# Substitutions in a Minibinder for a Bacterial Thioesterase Domain

The target is a bacterial thioesterase domain-containing protein, with this sequence: MKHTFEQKVYYSDTDAYGVVWHGSYLRWLEMGRVEYCEDLGLNLIELEKQDIVMPVTNMNIRYKASGRLNDIVVVDTWIRKITPVTVVFEQTIKNKDSGKLFIQAEFEVVAIRNNGSLHRRMPEVLKNAFEKVLSSCPV

The starting design is a minibinder of 83 residues: RRLTPEEIEAYLARRRARAQRFGLLGKINIYTTGVNSPAGLAAFADAAEETAEEAGQDPSDVSVYVNGRQAMTVRELLEEVRR

Predicted starting complex, target first:
């Protein structure tokens, strides 16, 4: 299961030379993960009220190339791995027209309480949502 | 129901504050390939610094890998390119 969105590169996303500044990529990657969770039926605000927050605890980000003003980028997000305590997202950002890879990234996410302590086991609401991803394999 | 952009921004701000307060990020690794010029290395160093800042991490706590070389920190890379 994969989430995809398109983003046009605007002036505010670029440096003075029209090249995408790297903070823009990180922002778009984060939106992809938020929307992926929403597609699974997870409401991040409601989870927070239930003492469940999902911070990123490890990142691997590969900067391959950069986009320019007026490019359209495609942000793809999917789950690479689920363990009893973590979810690993994998993401790419590419030029829509050429398919040129700009970013490849992996983000490890865990569930914590609002006070910073770790949920020793993934809360049931999260396990149920992520099991939909695993069970979506065809027969 | 989907969150509004305002709700998302507020959530992300709180999450960033928690990450900073509790030291939640364990490993940040930033890789690049094909960096064959001093200008390209400086551009990558600036990108790596921006990534560390957006993640709320000190540049000394973020690892970078240039062209598959041995890890160094973002701070070490910045010092190298600004020498």
């Amino acid at each position: 299961m994969k989430h995809t969105f398109e983003q046009k590169v605007y002036y505010s996303d670029t440096d003075a030379y029209g090249v995408v500044w790297h903070g823009s990529y990180l922002r778009w990657l984060e939106m992809g993960r938020v929307e992926y969770c929403e597609d699974l039926g997870l409401n991040l605000i409601e989870l927070e009220k239930q003492d469940i927050v999902m911070p990123v605890t490890n990142m691997n980000i590969r900067y391959k190339a950069s986009g320019r003003l007026n490019d359209i980028v495609v942000v793809d997000t999917w789950i690479r791995k689920i363990t009893p305590v973590t979810v690993v997202f994998e993401q790419t950002i590419k030029n829509k027209d050429s398919g040129k890879l700009f970013i490849q990234a992996e983000f490890e996410v865990v569930a914590i309480r609002n006070n910073g302590s770790l949920h020793r086991r993934m809360p049931e609401v999260l396990k149920n949502a992520f099991e939909k991803v695993l069970s979506s394999c065809p027969v | 129901r989907r969150l509004t952009p305002e709700e998302i921004e507020a959530y992300l701000a709180r999450r960033r504050a928690r990450a900073q307060r509790f030291g939640l990020l364990g490993k940040i690794n930033i890789y690049t390939t094909g960096v064959n010029s001093p200008a390209g290395l400086a551009a990558f160093a600036d990108a790596a610094e921006e990534t560390a800042e957006e993640a709320g991490q000190d540049p000394s706590d973020v690892s970078v890998y240039v062209n598959g070389r041995q890890a160094m920190t973002v701070r070490e890379l910045l010092e190298e390119v600004r020498r």

Every interface described here is a computer-generated model, and every verdict on binding is a prediction scored from such models, not a measurement.

## 1. Arginine 14 to glutamate, phenylalanine 22 to leucine, asparagine 29 to glutamine

The complex formed by the target and the mutant bearing arginine 14 to glutamate, phenylalanine 22 to leucine and asparagine 29 to glutamine was predicted to be much looser than with the incumbent, here the starting design. In that design, the binder's Arg14 (helix 1) formed a salt bridge with the target's Glu48, and Phe22 (a loop) lay against target Asn115 and Gly116. Asn29 (strand 1) hydrogen-bonded to target Asn60 and paired through its backbone with Met59 and Ile61. The mutant's interface could not be modelled reliably. Glutamate 14 would bring a negative charge towards Glu48, a possible contributor, but the three substitutions cannot be separated. The incumbent stayed.

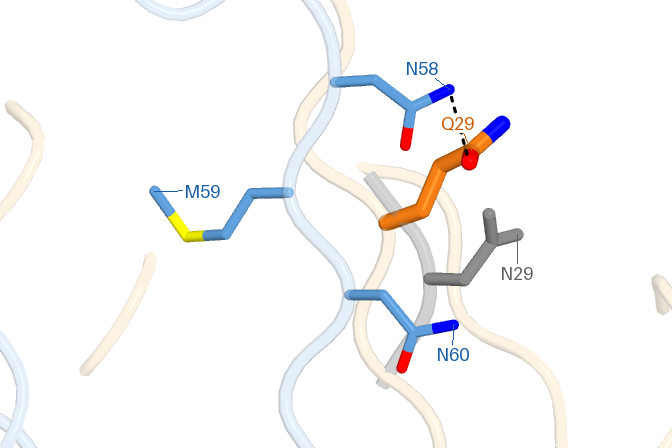
Close-up of asparagine 29 to glutamine near target Asn58, Met59 and Asn60, with the old side chain in gray, the new one in orange and the target's residues in blue. Only one of the repeated predictions is pictured each time, with dashes for its possible hydrogen bonds; the discussion ignores those that don't recur across predictions.

## 2. Glutamate 9 to aspartate, threonine 51 to valine

Relative to the incumbent, glutamate 9 to aspartate with threonine 51 to valine was predicted to make the interaction with the target neither stronger nor weaker. Glu9 (helix 1) had no lasting contact, whereas Asp9 formed a salt bridge with target Arg27. Thr51 (helix 2) gave up its hydrogen bond to target Tyr63, and Val51 lay against Leu26 and Ile61 instead. The backbone hydrogen bond from the binder's Arg1 to target Asn43 also disappeared. Gains and losses may simply have offset each other. Neither substitution was carried forward.

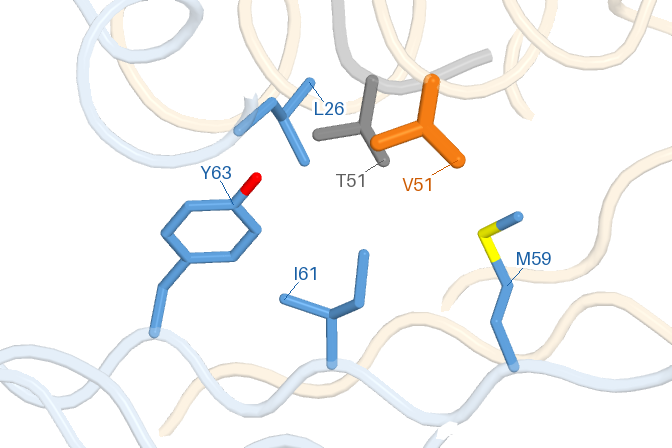
Close-up of threonine 51 to valine near target Leu26, Met59, Ile61 and Tyr63.

## 3. Leucine 24 to tyrosine

For the leucine 24 to tyrosine mutant, binding to the target probably improved, and by a large margin. Leu24, in the loop before strand 1, rested on target Pro55 and Ile112. Tyr24 kept both neighbors, added Gly116, and hydrogen-bonded through its side chain to Gly116's backbone. Elsewhere, the binder's Asn29 gained a hydrogen bond to target Asn58, and Glu50 gained one to His22, although Glu50 also came near the like-charged Asp15. The likely advantage is that tyrosine offers both an aromatic ring and a polar hydroxyl. Tyrosine 24 was carried forward.

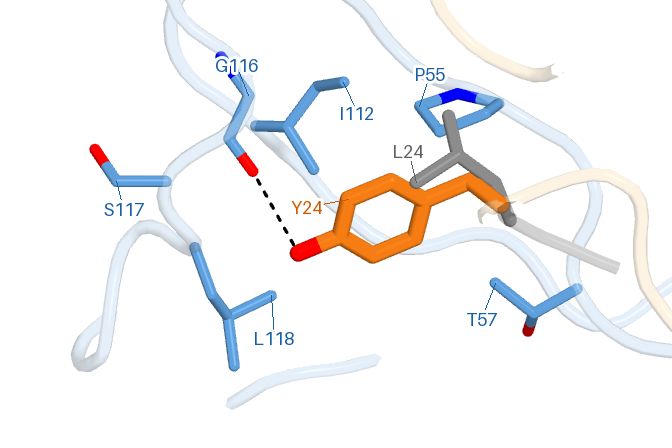
Close-up of leucine 24 to tyrosine near target Pro55, Thr57, Ile112, Gly116, Ser117 and Leu118.

## 4. Tyrosine 11 to histidine, arginine 14 to threonine

The complex formed by the target and the mutant bearing tyrosine 11 to histidine and arginine 14 to threonine was predicted to be tighter than with the incumbent. Both residues sit on helix 1. Tyr11 had packed against target Leu44 and Glu48, while His11 only grazed Pro55. Arg14 had paired with Glu48, and Thr14 touched nothing consistently. The binder shifted, however: its Arg15 now formed the salt bridge with Glu48, Ile8 met Gly116, and the backbone of Arg21 hydrogen-bonded to Glu30. Arg2 lost its contacts with Glu38 and Asp39. Arg15 taking over the pairing with Glu48 may have helped offset the local losses. Both substitutions were carried forward, their separate effects unknown.

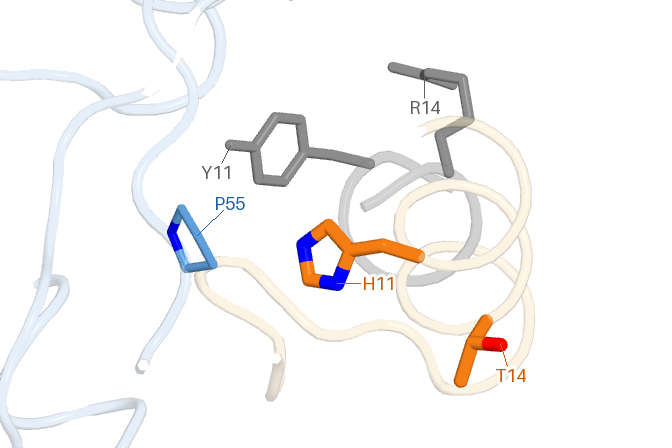
Close-up of tyrosine 11 to histidine and arginine 14 to threonine near target Pro55, with the old binder laid onto the new pose.

## 5. Arginine 1 to histidine, arginine 15 to methionine

Relative to the incumbent, arginine 1 to histidine with arginine 15 to methionine was predicted to make the interaction with the target far weaker. Arg1, at the start of the chain, had only brushed target Leu118, and His1 found no steady partner. Arg15 (helix 1) had held the salt bridge with Glu48, and Met15 made no lasting contact. The binder's Arg21 also came away from target Val34, and Phe22 from Met54. Methionine has no charge to pair with Glu48, a plausible part of the loss, though the two changes came together. The incumbent stayed.

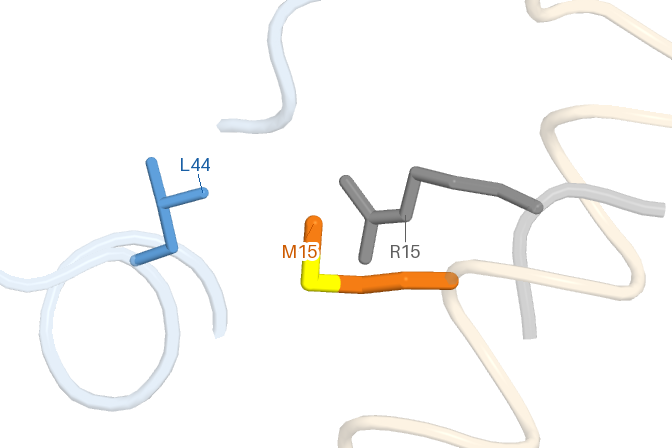
Close-up of arginine 15 to methionine near target Leu44, with the old binder laid onto the new pose.

## 6. Arginine 2 to tyrosine, threonine 14 to arginine, isoleucine 28 to valine

For the mutant with arginine 2 to tyrosine, threonine 14 to arginine and isoleucine 28 to valine, binding to the target probably improved. Arg2, in the N-terminal loop, had no steady contact, whereas Tyr2 packed against target Ile112, Ser117 and Leu118. Position 14 made no consistent contact with either residue, and position 28 (strand 1) rested on Met59 both before and after. Nearby, the binder's Leu3 gained backbone pairing with target Gly116, and Tyr24 reached Met59. Arg21 exchanged Ile45 for Glu30. Tyrosine's ring probably suits the nonpolar Ile112 and Leu118, but the three changes were not tested apart. All were carried forward, which returned position 14 to its original arginine.

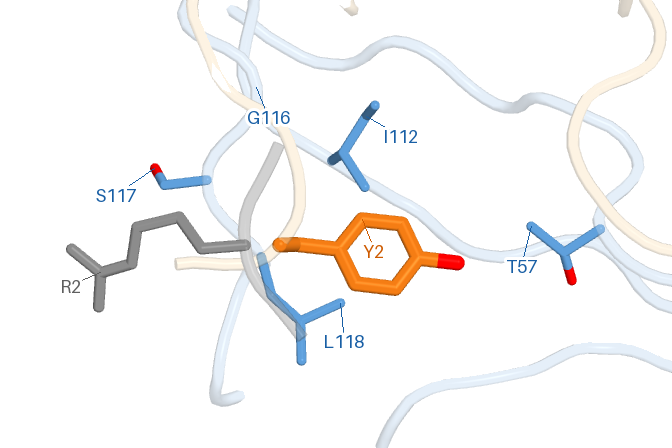
Close-up of arginine 2 to tyrosine near target Thr57, Ile112, Gly116, Ser117 and Leu118.

## 7. Leucine 3 to phenylalanine, phenylalanine 22 to leucine, phenylalanine 44 to methionine

The complex formed by the target and the mutant bearing leucine 3 to phenylalanine, phenylalanine 22 to leucine and phenylalanine 44 to methionine was predicted to be much looser than with the incumbent. By this stage Phe22 packed among target Glu30, Arg33, Val34, Leu44, Met54 and Val109, and its backbone hydrogen-bonded to Glu30. Leu22 merely skimmed Ile112. Phe3 lost Leu3's contacts with Gly116, and position 44 (helix 2) went from slight contact with Tyr63 to none that lasted. The binder shifted, and its Tyr2 left Ile112 and Leu118. Leucine, smaller and without a ring, may fill Phe22's place poorly, but the blame cannot be assigned. The incumbent stayed.

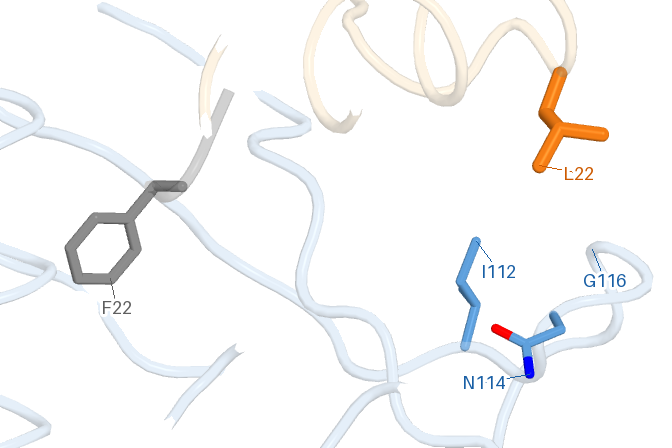
Close-up of phenylalanine 22 to leucine near target Ile112, Asn114 and Gly116, with the old binder laid onto the new pose.

## 8. Glycine 23 to alanine

Relative to the incumbent, glycine 23 to alanine was predicted to make the interaction with the target far weaker. Gly23, in the loop before strand 1, paired through its backbone with target Val56, and Ala23 kept that pairing. The binder's Arg21 moved from Glu30 towards Leu44, and Phe22 lost its packing on Glu30. These modest changes do not fully account for so large a drop. The loop may tolerate alanine's extra methyl group poorly. The incumbent stayed.

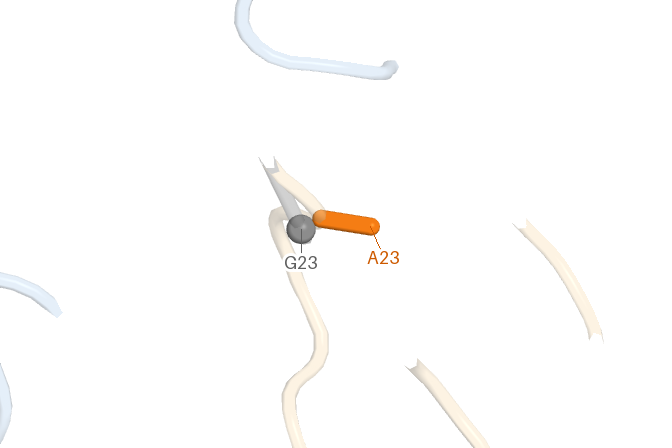
Close-up of glycine 23 to alanine, with no target residue close enough to be drawn.

## 9. Phenylalanine 22 to histidine

For the phenylalanine 22 to histidine mutant, binding to the target probably deteriorated badly. Phe22's broad set of neighbors, from Glu30 to Val109, was reduced to Val53 under His22. The binder shifted: Tyr2 lost target Ile112 and Leu118, and Leu3 lost its backbone pairing with Gly116. Histidine's more polar ring is probably less at home beside Val34, Leu44, Met54 and Val109. This was a single change, so the predicted loss belongs to it. The incumbent stayed.

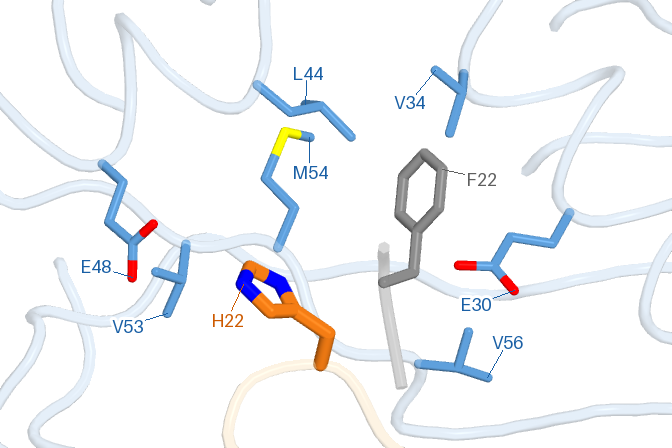
Close-up of phenylalanine 22 to histidine near target Glu30, Val34, Leu44, Glu48, Val53, Met54 and Val56.

## 10. Asparagine 29 to aspartate

The complex formed by the target and the mutant bearing asparagine 29 to aspartate was predicted to be much looser than with the incumbent. Asn29, on strand 1, hydrogen-bonded to target Asn58 and Asn60 and paired through its backbone with Met59 and Ile61. No trustworthy interface emerged for the mutant, so its contacts cannot be compared. Since the two side chains are close in size, the added negative charge is the likelier problem. The incumbent stayed.

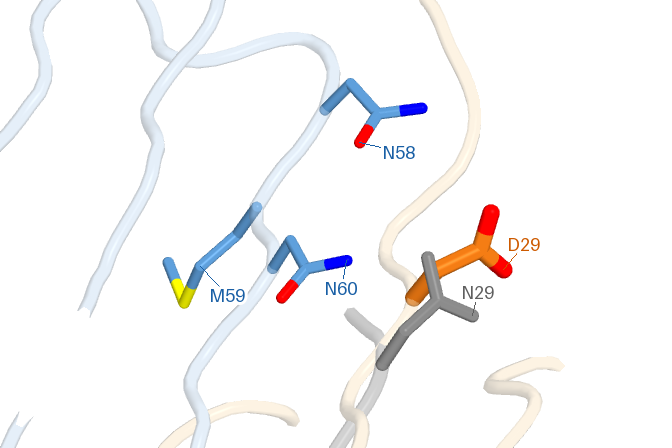
Close-up of asparagine 29 to aspartate near target Asn58, Met59 and Asn60.

## 11. Leucine 3 to arginine, glutamate 50 to threonine

Relative to the incumbent, leucine 3 to arginine with glutamate 50 to threonine was predicted to make the interaction with the target far weaker. Arg3 formed a salt bridge with target Glu108 but abandoned Gly116. On helix 2, Thr50 still packed on Trp21 and His22 but lost Glu50's hydrogen bonds to His22, perhaps because threonine is shorter. The binder shifted, and its Glu6 gained a salt bridge with Arg120 while Tyr2 lost Ile112 and Leu118. The two changes cannot be separated. The incumbent stayed.

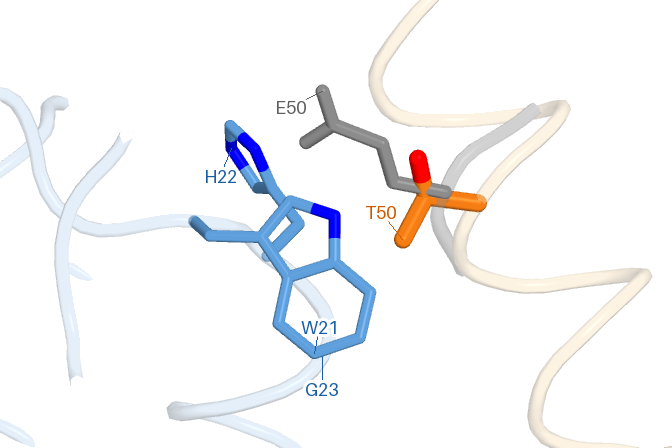
Close-up of glutamate 50 to threonine near target Trp21, His22 and Gly23.

## 12. Lysine 27 to isoleucine

For the lysine 27 to isoleucine mutant, binding to the target probably deteriorated sharply. Position 27, on strand 1, paired through its backbone with target Thr57 and Met59 before and after. The rest of the binder moved: Tyr2 left Ile112 and Leu118 for Lys81 and Val88, and Leu3 lost its pairing with Gly116. The contacts show what was lost, but not why this side chain mattered. The incumbent stayed.

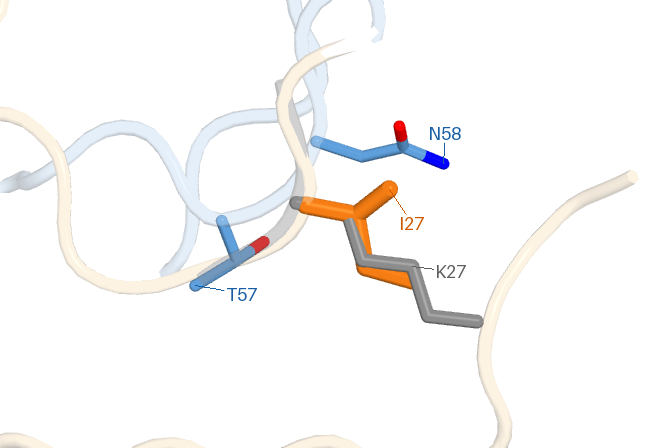
Close-up of lysine 27 to isoleucine near target Thr57 and Asn58.

## 13. Tyrosine 2 to histidine, phenylalanine 22 to leucine, lysine 27 to threonine

The complex formed by the target and the mutant bearing tyrosine 2 to histidine, phenylalanine 22 to leucine and lysine 27 to threonine was predicted to be much looser than with the incumbent. His2 held none of Tyr2's contacts with target Ile112, Ser117 and Leu118. Leu22 exchanged its many neighbors for Gly116. Thr27 kept its backbone pairing and added a hydrogen bond to Asn58. The binder shifted, and Leu3 lost Gly116. Histidine, smaller and more polar than tyrosine, may suit Ile112 and Leu118 less well, though the changes came together. The incumbent stayed.

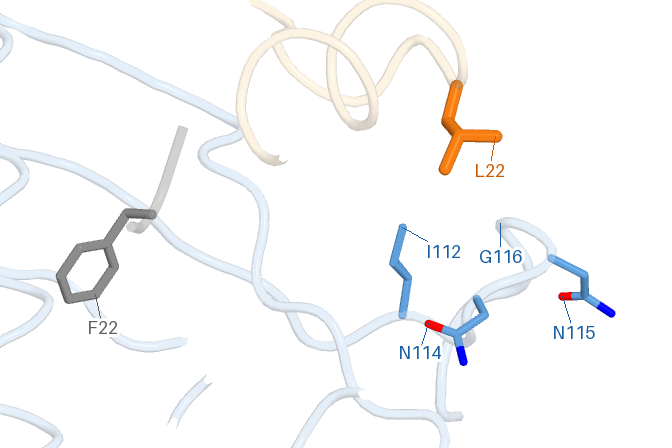
Close-up of phenylalanine 22 to leucine near target Ile112, Asn114, Asn115 and Gly116, with the old binder laid onto the new pose.

## 14. Phenylalanine 22 to tryptophan

Relative to the incumbent, phenylalanine 22 to tryptophan was predicted to make the interaction with the target far weaker. Trp22 packed against target Ile112 and Gly116 rather than among Phe22's neighbors. The binder shifted, and Tyr2 and Leu3 lost their main contacts. Tryptophan is aromatic too, so its greater bulk is the probable difficulty. The incumbent stayed.

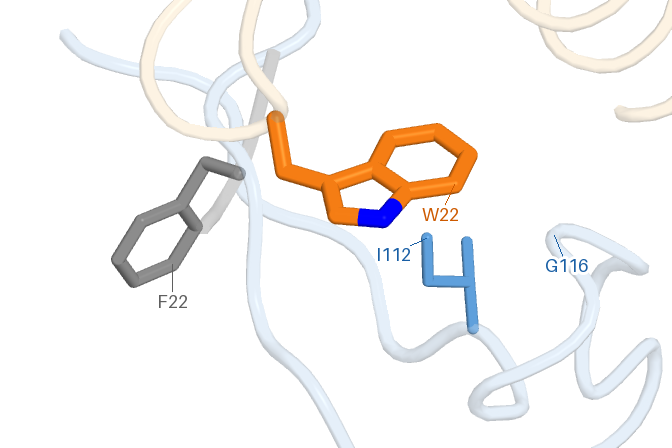
Close-up of phenylalanine 22 to tryptophan near target Ile112 and Gly116, with the old binder laid onto the new pose.

## 15. Leucine 25 to glutamate, tyrosine 31 to phenylalanine, glutamate 54 to aspartate

For the mutant with leucine 25 to glutamate, tyrosine 31 to phenylalanine and glutamate 54 to aspartate, binding to the target probably deteriorated greatly. Leu25 (the loop before strand 1) packed on target Pro55 and paired through its backbone with Val56. Tyr31 (strand 1) lay on Asn60 and Arg62, its backbone pairing with Ile61 and Tyr63. Glu54 (helix 2) formed a salt bridge with Arg27. The mutant's own contacts could not be modelled with confidence. A charged glutamate beside Pro55 may have hurt, but no single change can be blamed. The incumbent stayed.

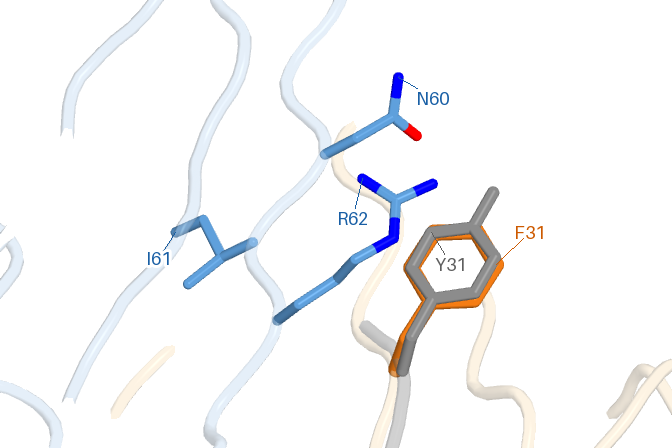
Close-up of tyrosine 31 to phenylalanine near target Asn60, Ile61 and Arg62.

## 16. Leucine 25 to proline, lysine 27 to serine, threonine 51 to leucine

The complex formed by the target and the mutant bearing leucine 25 to proline, lysine 27 to serine and threonine 51 to leucine was predicted to be much looser than with the incumbent. At stake were Leu25's backbone pairing with target Val56, Lys27's with Thr57 and Met59, and Thr51's hydrogen bond to Tyr63. What replaced them is unknown, as the model was too uncertain to read. Proline's limited capacity for backbone hydrogen bonding may have contributed. The incumbent stayed.

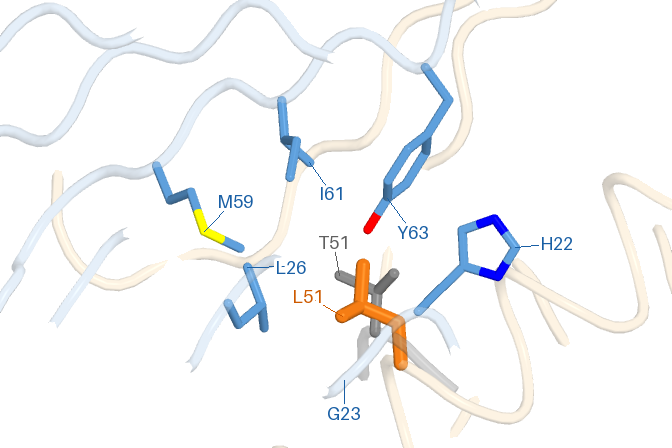
Close-up of threonine 51 to leucine near target His22, Gly23, Leu26, Met59, Ile61 and Tyr63, with the mutant laid onto the earlier design's pose.

## 17. Tyrosine 24 to glutamine

Relative to the incumbent, tyrosine 24 to glutamine was predicted to make the interaction with the target far weaker. Tyr24 now packed against target Val56, Met59 and Phe107. Glutamine's contacts could not be established, but it is polar and has no ring, which probably suits these nonpolar neighbors poorly. The incumbent stayed.

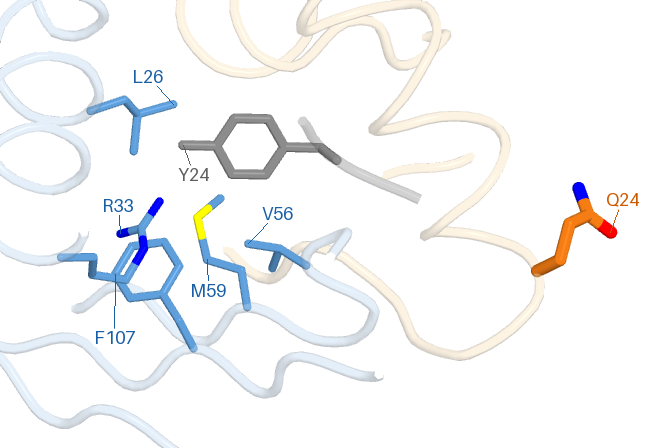
Close-up of tyrosine 24 to glutamine near target Leu26, Arg33, Val56, Met59 and Phe107, with the mutant laid onto the earlier design's pose.

## 18. Leucine 12 to lysine, glutamate 54 to aspartate

For the mutant with leucine 12 to lysine and glutamate 54 to aspartate, binding to the target probably deteriorated severely. Leu12 (helix 1) only skimmed target Val53. Glu54 (helix 2) packed on Trp21, Gly23, Leu26 and Arg27, with a salt bridge to Arg27. Again the model settled on no dependable interface. Aspartate keeps the charge but is shorter, so it may reach Arg27 less well. The two effects remain entangled. The incumbent stayed.

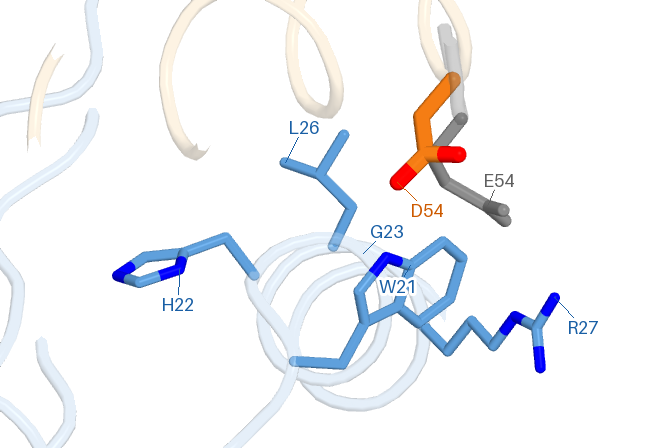
Close-up of glutamate 54 to aspartate near target Trp21, His22, Gly23, Leu26 and Arg27, with the mutant laid onto the earlier design's pose.

## 19. Arginine 21 to glutamine, glycine 26 to serine

The complex formed by the target and the mutant bearing arginine 21 to glutamine and glycine 26 to serine was predicted to be much looser than with the incumbent. Arg21, in the loop after helix 1, had packed on target Glu30 and Val34, and its backbone hydrogen-bonded to Glu30. Gln21 kept none of this. Position 26 grazed Thr57 either way. The binder shifted, with Tyr2 and Leu3 again losing their main contacts. Neutral glutamine cannot offer Glu30 an opposite charge, a possible factor in a paired change. The incumbent stayed.

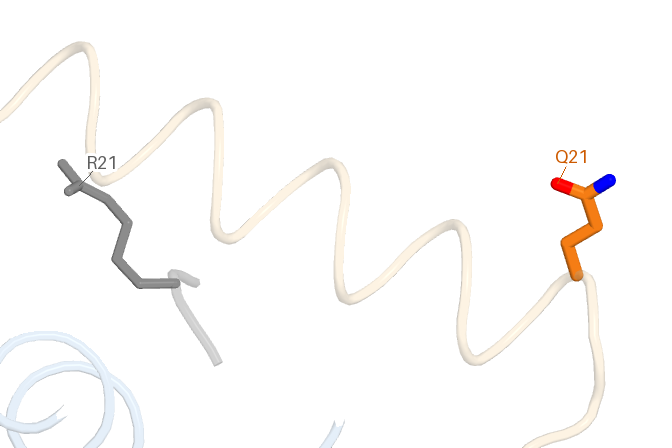
Close-up of arginine 21 to glutamine, with the old binder laid onto the new pose and no target residue close enough to be drawn.

## The final design

The best design overall was the mutant from trial 6, predicted to bind far more tightly than the starting design. It differs from the start by arginine 2 to tyrosine, tyrosine 11 to histidine, leucine 24 to tyrosine and isoleucine 28 to valine: RYLTPEEIEAHLARRRARAQRFGYLGKVNIYTTGVNSPAGLAAFADAAEETAEEAGQDPSDVSVYVNGRQAMTVRELLEEVRR

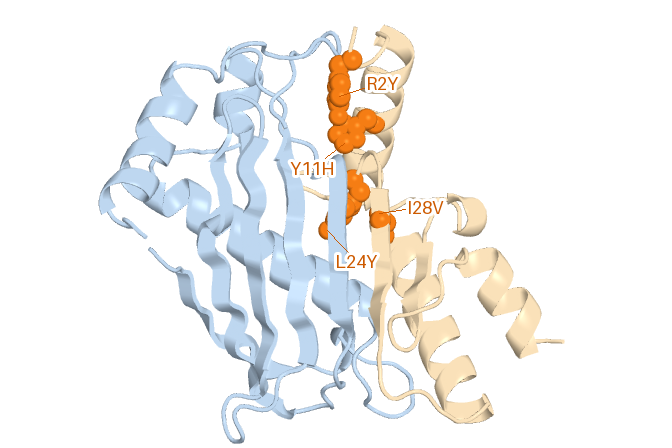
The whole final complex, with the target in pale blue, the binder in pale orange and the side chains that differ from the start as orange spheres.

## What this target wants from a binder

The predictions favor a binder whose strand 1 pairs through its backbone with the target's strand from Thr57 to Tyr63, flanked by well-fitted side chains. The clearest evidence comes from positions changed alone. Position 22 favors phenylalanine, since histidine and tryptophan each did far worse, and leucine fared no better in company. Position 24 favors tyrosine over both leucine and glutamine. Position 29 favors neutral asparagine over aspartate, position 23 favors glycine over alanine, and position 27 favors lysine over isoleucine, for reasons the contacts leave open.

Other preferences are less certain because edits came together. Tyrosine at position 2 appears to suit Ile112 and Leu118. Arginine at 15 and glutamate at 54 seem worth keeping for their salt bridges with Glu48 and Arg27, as do glutamate at 50 for His22 and arginine at 21 for Glu30. Leucine at 3 and 25 also looks prudent. Helix 1 seems more forgiving at position 11, where histidine was accepted, and at 14, where threonine and arginine both appeared in improved designs.

What the predictions advise against is a changed size or added polarity at position 22, a negative charge at 29, and extra bulk at 23. They also caution that a new salt bridge, such as arginine 3 with Glu108, need not make up for a binder that has shifted out of place.